The target was an Rrf2 family transcriptional regulator from an unclassified Chloroflexota bacterium, possibly just one domain of it.

Target sequence: MQVTTKGRYAMLAVLDIGLHENAGPVSRKDIAARQQLPSDYVEQILVRLRRADIVTSTRGPHGGYRLARAASAISALDVLDAAEEQLEPATCVGDKAGSCSRSGSCASHLLWDELTTRVSEYLRSVTLAMLLERHRLLERGDRPVTFA

Starting 67-residue minibinder: SEIEELAKKNPKLRKILKMAEEYGYEPVIFYAEDMIKETKDPKDKEELKKLYEYLKEEQEEEQARNQ

Predicted complex (target, then binder):
Amino acid sequence: MQVTTKGRYAMLAVLDIGLHENAGPVSRKDIAARQQLPSDYVEQILVRLRRADIVTSTRGPHGGYRLARAASAISALDVLDAAEEQLEPATCVGDKAGSCSRSGSCASHLLWDELTTRVSEYLRSVTLAMLLERHRLLERGDRPVTFA
Amino acid sequence: SEIEELAKKNPKLRKILKMAEEYGYEPVIFYAEDMIKETKDPKDKEELKKLYEYLKEEQEEEQARNQ
């Protein structure tokens, strides 16, 4: 099972905001520079995060982005959903796309449904606050820790 | 190449190619995907799709070389 790179970049952006918002709203330009991403791509990410009520924007010369809710109220699942990340195991996606039969409740389908549910439940239980705390404990330089 | 000729006429394609040179293929492929969704003009959309496929092919070739 893999989290695709869309989810990773969205997580990088939201964690960057959470780490730096204490000094004021976090600018798109600063996020892009720190994460070494194209500024226009970061803009696309931030639009999705704002639509999902994960971040809010503030206008003006001191404007930028903040978390829209407490970091303890934002789950990893919320961030991945906002990035339009599909959380299906690779085999489940292949089974749905392939010659899936409706021969009743196939045992392999029950397995993949359960795995998908458990992954979603786990990601829902992981908050941004937990990730920020782990990052601060692991921090050893100028770059934020990526989600592994 | 076809992409080089299209980029001569299309500033959006030139910008995206330049981004790929600076940031690599992966984030730029995602950027191009969204640009395709937002573009209404059929000609521009088709040219963006050609660029998108070119970038994916280049990414796959780079990954194969790095294995």

The target's site comprised Thr5, Lys6, Arg8, Tyr9, Asp40, Tyr41, Gln44 and Arg48 in helices, and Gln36, Leu37 and Pro38 in a loop. The binder faced it with helices 2 and 3. All structures and binding changes here were computed, not measured. Each round altered the working design, meaning the best binder so far.

## Round 1

Engineered into the starting binder, p.Pro27Arg and p.Asp34Phe were predicted to loosen binding greatly, and were discarded. In helix 3, Pro27 had nestled against the target's Tyr9, Leu37, Pro38 and Tyr41, while Asp34 had touched its Gln44 and paired with its Arg48. No reliable pose emerged. Crowding a nonpolar patch with a charge, losing the salt bridge, or both could have been responsible.

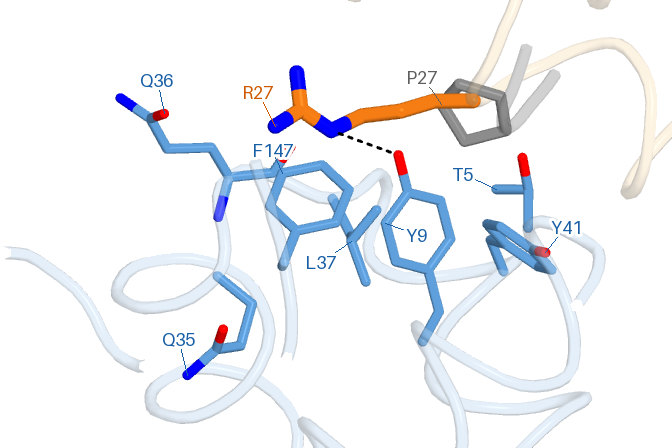
Binder substitution p.Pro27Arg (old side chain gray, new orange), with target residues in blue, including Tyr9, Leu37 and Tyr41. Here and below, any dashes link polar atoms that lie close in one sampled model; the text follows the consensus of the predictions, so the two can differ.

## Round 2

Once p.Tyr31His was made, the predicted interaction was undermined, so tyrosine stayed. This helix 3 residue had lain against the target's Asp40, Tyr41 and Gln44, with a backbone hydrogen bond to the last. The variant could not be placed confidently, perhaps because histidine's smaller, more polar ring covered that surface poorly.

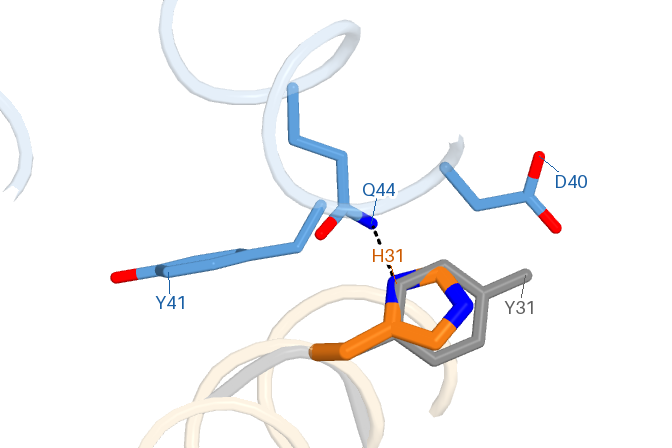
Binder substitution p.Tyr31His, with target Asp40, Tyr41 and Gln44.

## Round 3

With the working design as baseline, p.Lys15Ala kept predicted affinity about level and was not adopted. Helix 2 lost its salt bridge to the target's Asp40, and the binder's Met19 came away from target Pro38. Both contacts seemed dispensable, as salt bridges often are when water competes for the charges.

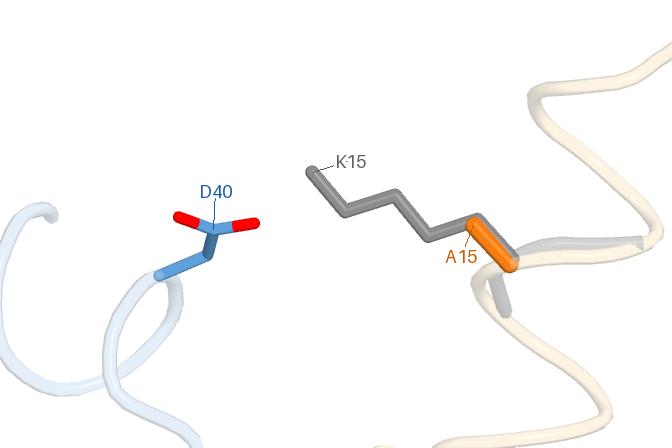
Binder substitution p.Lys15Ala, with target Asp40.

## Round 4

What p.Tyr23Phe and p.Met35Glu did to predicted binding was strengthen it, and both entered the working design. In helix 2, Phe23 covered the target's Gln36, Leu37 and Pro38, as tyrosine had. In helix 3, Met35 had only grazed target Gln44, whereas glutamate hydrogen-bonded to it. That bond may have helped, but the round could not separate the substitutions.

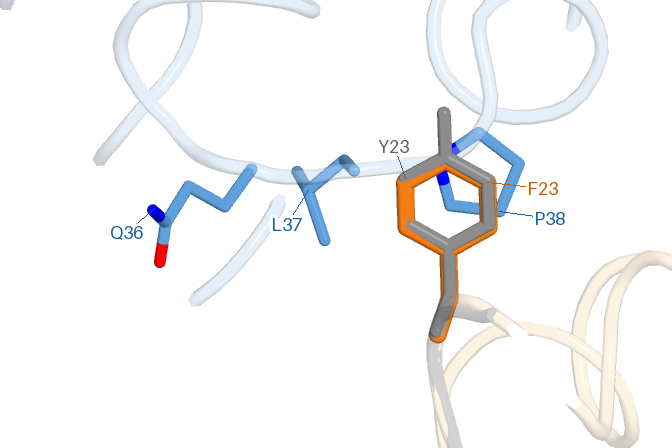
Binder substitution p.Tyr23Phe, with target Gln36, Leu37 and Pro38.

## Round 5

Introduced into the working design, p.Phe23His loosened modelled binding and was dropped. Histidine still reached the target's Leu37 and Pro38 but lost its Gln36. A smaller, more polar ring probably made a poorer cover for this loop.

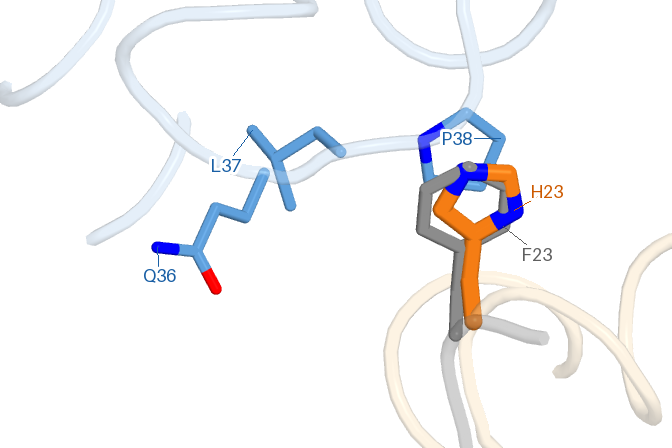
Binder substitution p.Phe23His, with target Gln36, Leu37 and Pro38.

## Round 6

Once p.Phe23Trp was made, the predicted interaction was severely undermined, and phenylalanine remained. No dependable pose replaced its fit against the target loop. Tryptophan's double ring may have been too bulky, suggesting that aromatic character alone was insufficient.

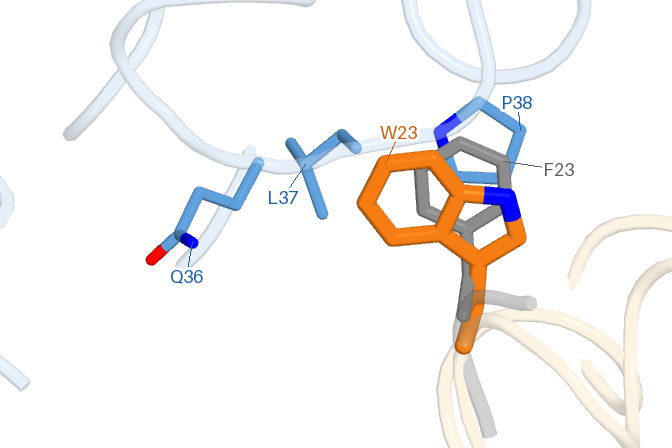
Binder substitution p.Phe23Trp, with target Gln36, Leu37 and Pro38.

## Round 7

Against the working design, p.Tyr25Leu with p.Glu35Gln lowered predicted affinity, and neither was kept. Binder position 25, in helix 3, had no stable target contact before or after, and Gln35 retained the hydrogen bond to target Gln44. The binder's Tyr31 lost its backbone bond to Gln44, while its Asp34 gained bonds to that residue and target Lys6. These mixed shifts did not clearly explain the decline.

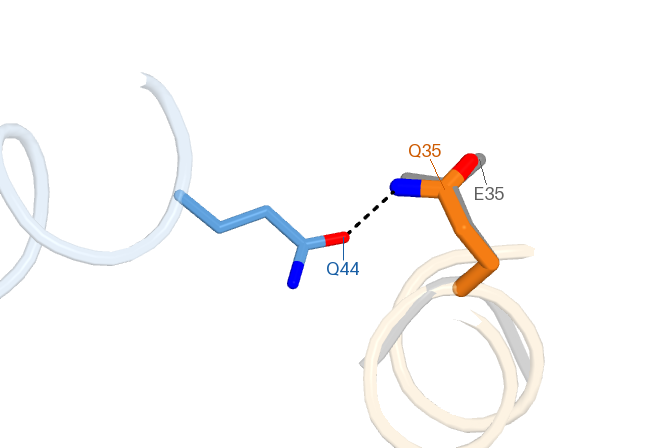
Binder substitution p.Glu35Gln, with target Gln44.

## Round 8

What p.Lys15Arg and p.Tyr31Leu did to predicted binding was weaken it sharply, so both were discarded. The variant had no trustworthy pose. Arginine preserved the charge that had paired with target Asp40, whereas leucine removed the flat ring lying against target Asp40, Tyr41 and Gln44. Given rounds 2 and 3, leucine was the likelier cause, though it was not tested alone.

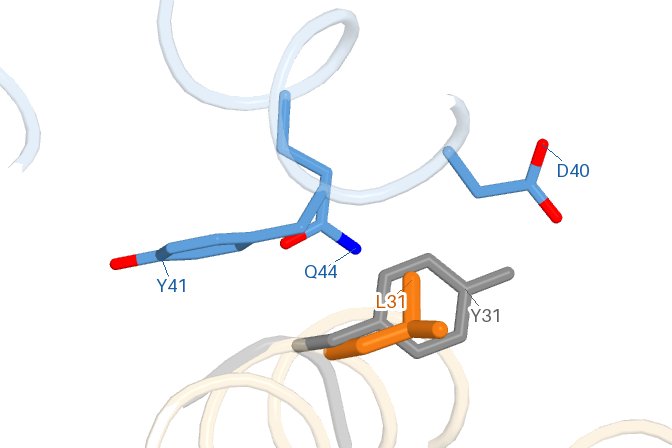
Binder substitution p.Tyr31Leu, with target Asp40, Tyr41 and Gln44.

## Round 9

Built into the working design, p.Phe30Asp was predicted to tighten binding and was carried forward. In helix 3, phenylalanine had touched the target's Thr5, Lys6, Tyr9 and Tyr41. Aspartate gave up Tyr9 but added a salt bridge to Lys6 and a hydrogen bond to Tyr41, apparently suiting these polar groups better.

The binder's Asp34 replaced its Glu33 as another partner for target Lys6, and its Lys37 no longer sat near that like charge. Binder Glu26 lost a hydrogen bond to target Thr5.

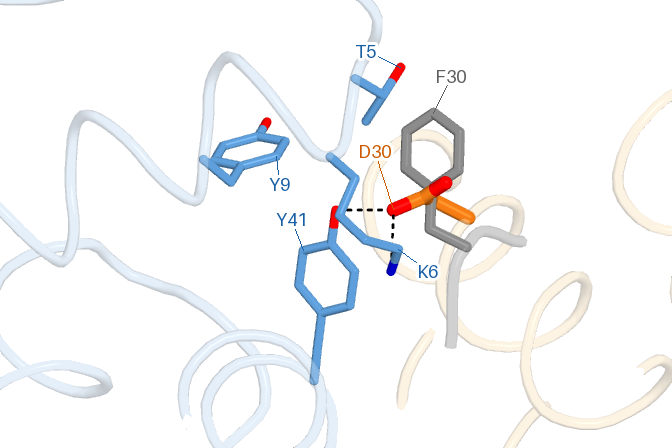
Binder substitution p.Phe30Asp, with target Thr5, Lys6, Tyr9 and Tyr41.

## Round 10

Once p.Asp30Ala was made, the predicted interaction was badly undermined, so aspartate stayed. Alanine touched the target's Thr5 and Tyr41 but lost both polar bonds. Binder Glu33 again paired with target Lys6, and binder Lys37 again sat near that positive charge. Aspartate's advantage therefore seemed to come from its carboxylate, beyond simply being smaller than phenylalanine.

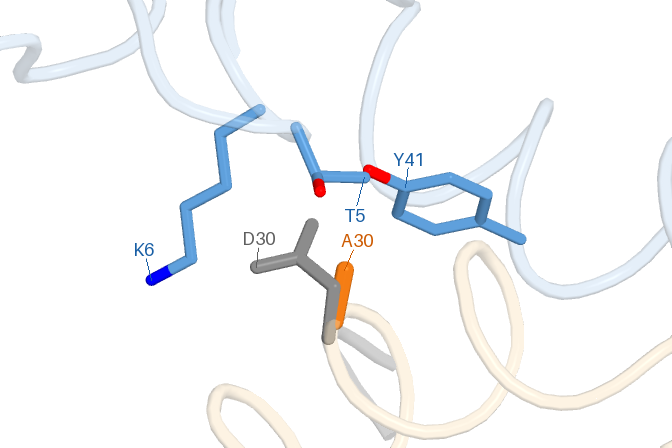
Binder substitution p.Asp30Ala, with target Thr5, Lys6 and Tyr41.

## Round 11

Relative to the working design, p.Tyr31Phe with p.Glu35Lys held predicted affinity near baseline, and the pair was not adopted. Phe31 reproduced tyrosine's contacts, including the backbone hydrogen bond, while Lys35 merely brushed target Gln44. Unless the effects cancelled, neither the tyrosine hydroxyl nor Glu35's hydrogen bond was essential.

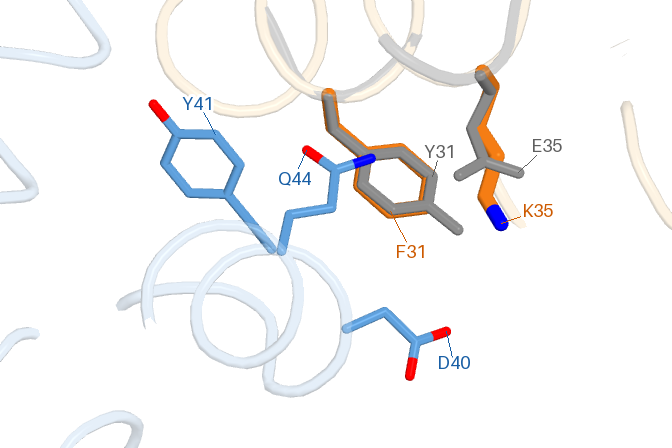
Binder substitutions p.Tyr31Phe and p.Glu35Lys, with target Asp40, Tyr41 and Gln44.

## Round 12

What p.Glu26Gly and p.Glu35Gln did to modelled binding was weaken it greatly, and neither was retained. In helix 3, Glu26 had touched the target's Thr5, formed a salt bridge with its Arg8 and hydrogen-bonded to its Tyr9. No confident placement was found. Glycine removed that side chain and can destabilize helices, although Gln35 may have contributed.

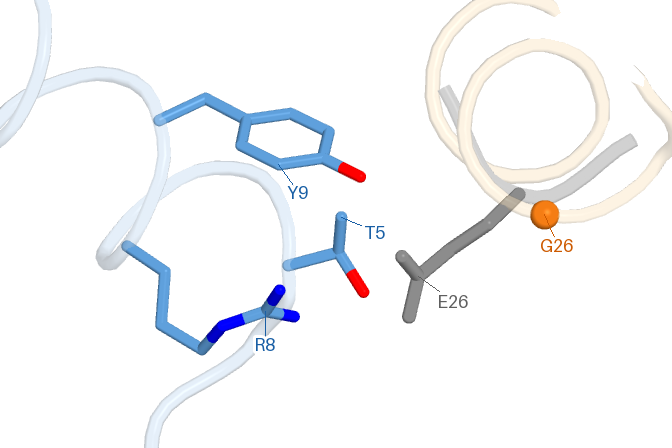
Binder substitution p.Glu26Gly, with target Thr5, Arg8 and Tyr9.

## Round 13

Engineered into the working design, p.Phe23Tyr roughly preserved predicted binding, and phenylalanine was kept. Both rings covered the target's Gln36, Leu37 and Pro38, so the hydroxyl appeared unimportant. This hinted that Glu35 had supplied the gain in round 4, though the binder had since changed.

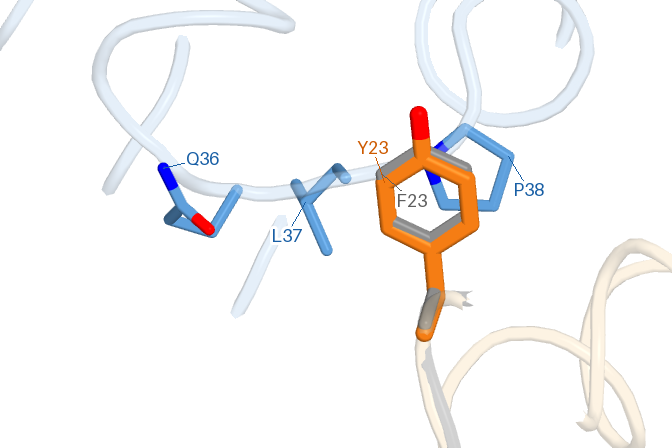
Binder substitution p.Phe23Tyr, with target Gln36, Leu37 and Pro38.

## Round 14

Once p.Glu26Gln and p.Tyr31Asp were made, the predicted interaction was heavily undermined, and both were discarded. The pose became uncertain. Glutamine lacked the charge that had paired with target Arg8, while aspartate replaced a ring with a negative charge near target Asp40. Either could have accounted for the loss.

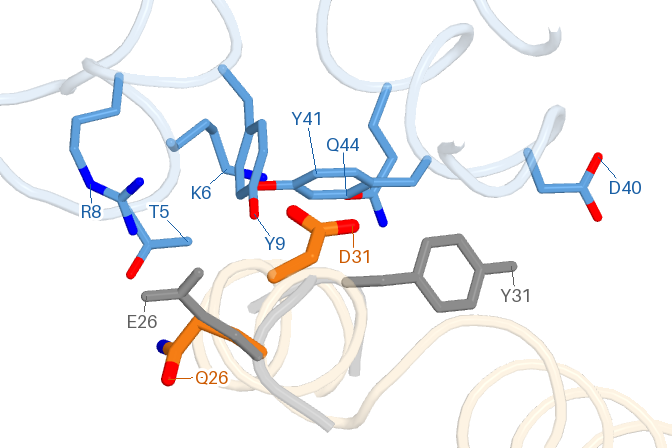
Binder substitutions p.Tyr31Asp and p.Glu26Gln laid onto the earlier pose, with target residues including Arg8, Tyr9, Asp40 and Gln44.

## Round 15

With the working design as baseline, p.Phe23Asp lowered predicted affinity steeply and was dropped. The variant could not be positioned reliably. A short, charged side chain was probably ill suited to the nonpolar target Leu37 and Pro38 that phenylalanine had covered.

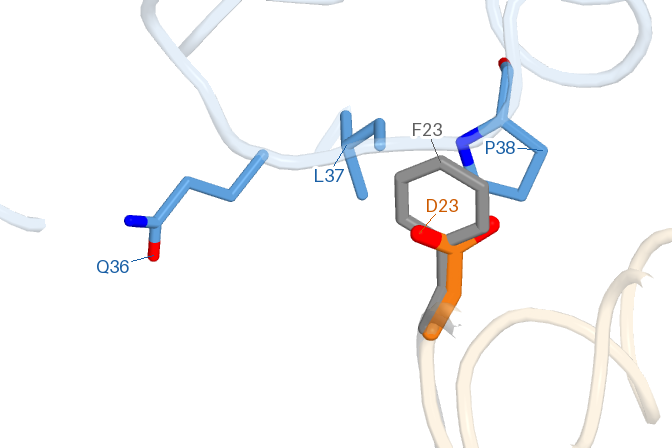
Binder substitution p.Phe23Asp laid onto the earlier pose, with target Gln36, Leu37 and Pro38.

## Round 16

What p.Glu26Lys did to predicted binding was weaken it drastically, so glutamate remained. No credible pose was obtained. Reversing the charge plausibly turned attraction to target Arg8 into repulsion. Unlike rounds 12 and 14, this one isolated binder position 26.

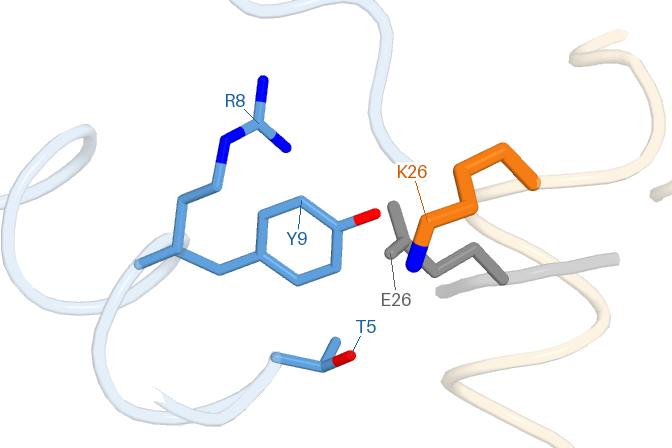
Binder substitution p.Glu26Lys, with target Thr5, Arg8 and Tyr9.

## Round 17

Introduced into the working design, which now carried Asp30, p.Phe23His loosened predicted binding greatly and was again dropped. As in round 5, histidine kept the target's Leu37 and Pro38 but lost its Gln36. These contacts did not explain the larger penalty.

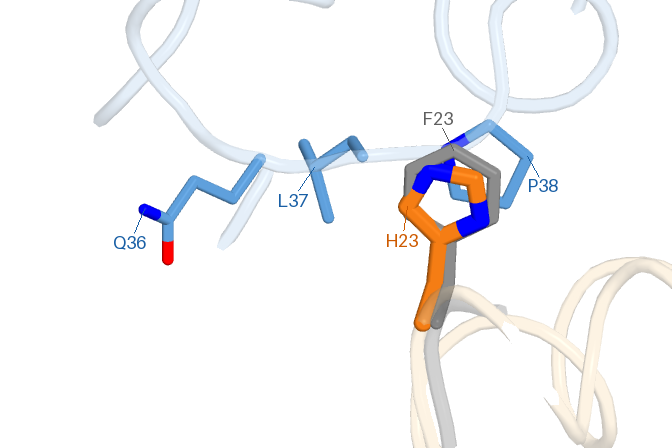
Binder substitution p.Phe23His, with target Gln36, Leu37 and Pro38.

## Round 18

Once p.Pro27Ile was made, the predicted interaction was strengthened, and isoleucine was adopted. It kept proline's contacts with the target's Tyr9, Pro38 and Tyr41 but lost Leu37. Binder Glu26 switched its hydrogen bond from target Tyr9 to Thr5, and binder Lys37 approached the like-charged target Arg48. The branched hydrocarbon may have fitted the tyrosines better, though the contacts alone did not establish why binding was predicted to improve.

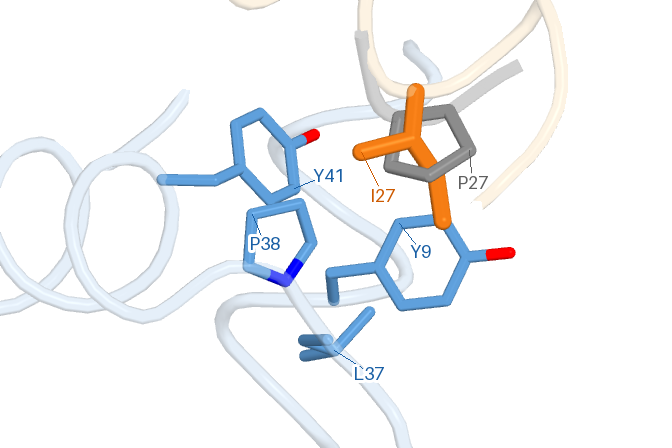
Binder substitution p.Pro27Ile, with target Tyr9, Leu37, Pro38 and Tyr41.

## What the target wanted

The best design combined p.Tyr23Phe, p.Pro27Ile, p.Phe30Asp and p.Met35Glu. It was predicted to bind far better than the start, with a confidently modelled interface.

Final sequence: SEIEELAKKNPKLRKILKMAEEFGYEIVIDYAEDEIKETKDPKDKEELKKLYEYLKEEQEEEQARNQ

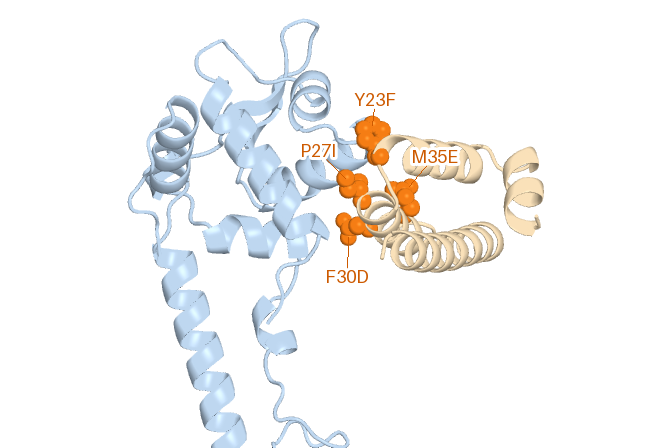
The final complex, with the target pale blue, the binder pale orange and the changed side chains as orange spheres.

The predictions favored phenylalanine or tyrosine at binder position 23, over the target loop, and at 31, against target Asp40, Tyr41 and Gln44. Between them, position 27 did best with nonpolar isoleucine. Acidic residues suited the target's positive charges: binder Glu26 met Arg8, and binder Asp30 met Lys6. Binder Asp34 bridged target Lys6 and Arg48, but was never changed alone. Binder Lys15 appeared dispensable, and the case for Glu35 was less certain.

The predictions argued against histidine, tryptophan or aspartate at binder position 23, lysine at 26, alanine at 30 and histidine at 31. Glycine or glutamine at 26, arginine at 27, leucine or aspartate at 31 and phenylalanine at 34 also looked best avoided, though each was tried only alongside another substitution.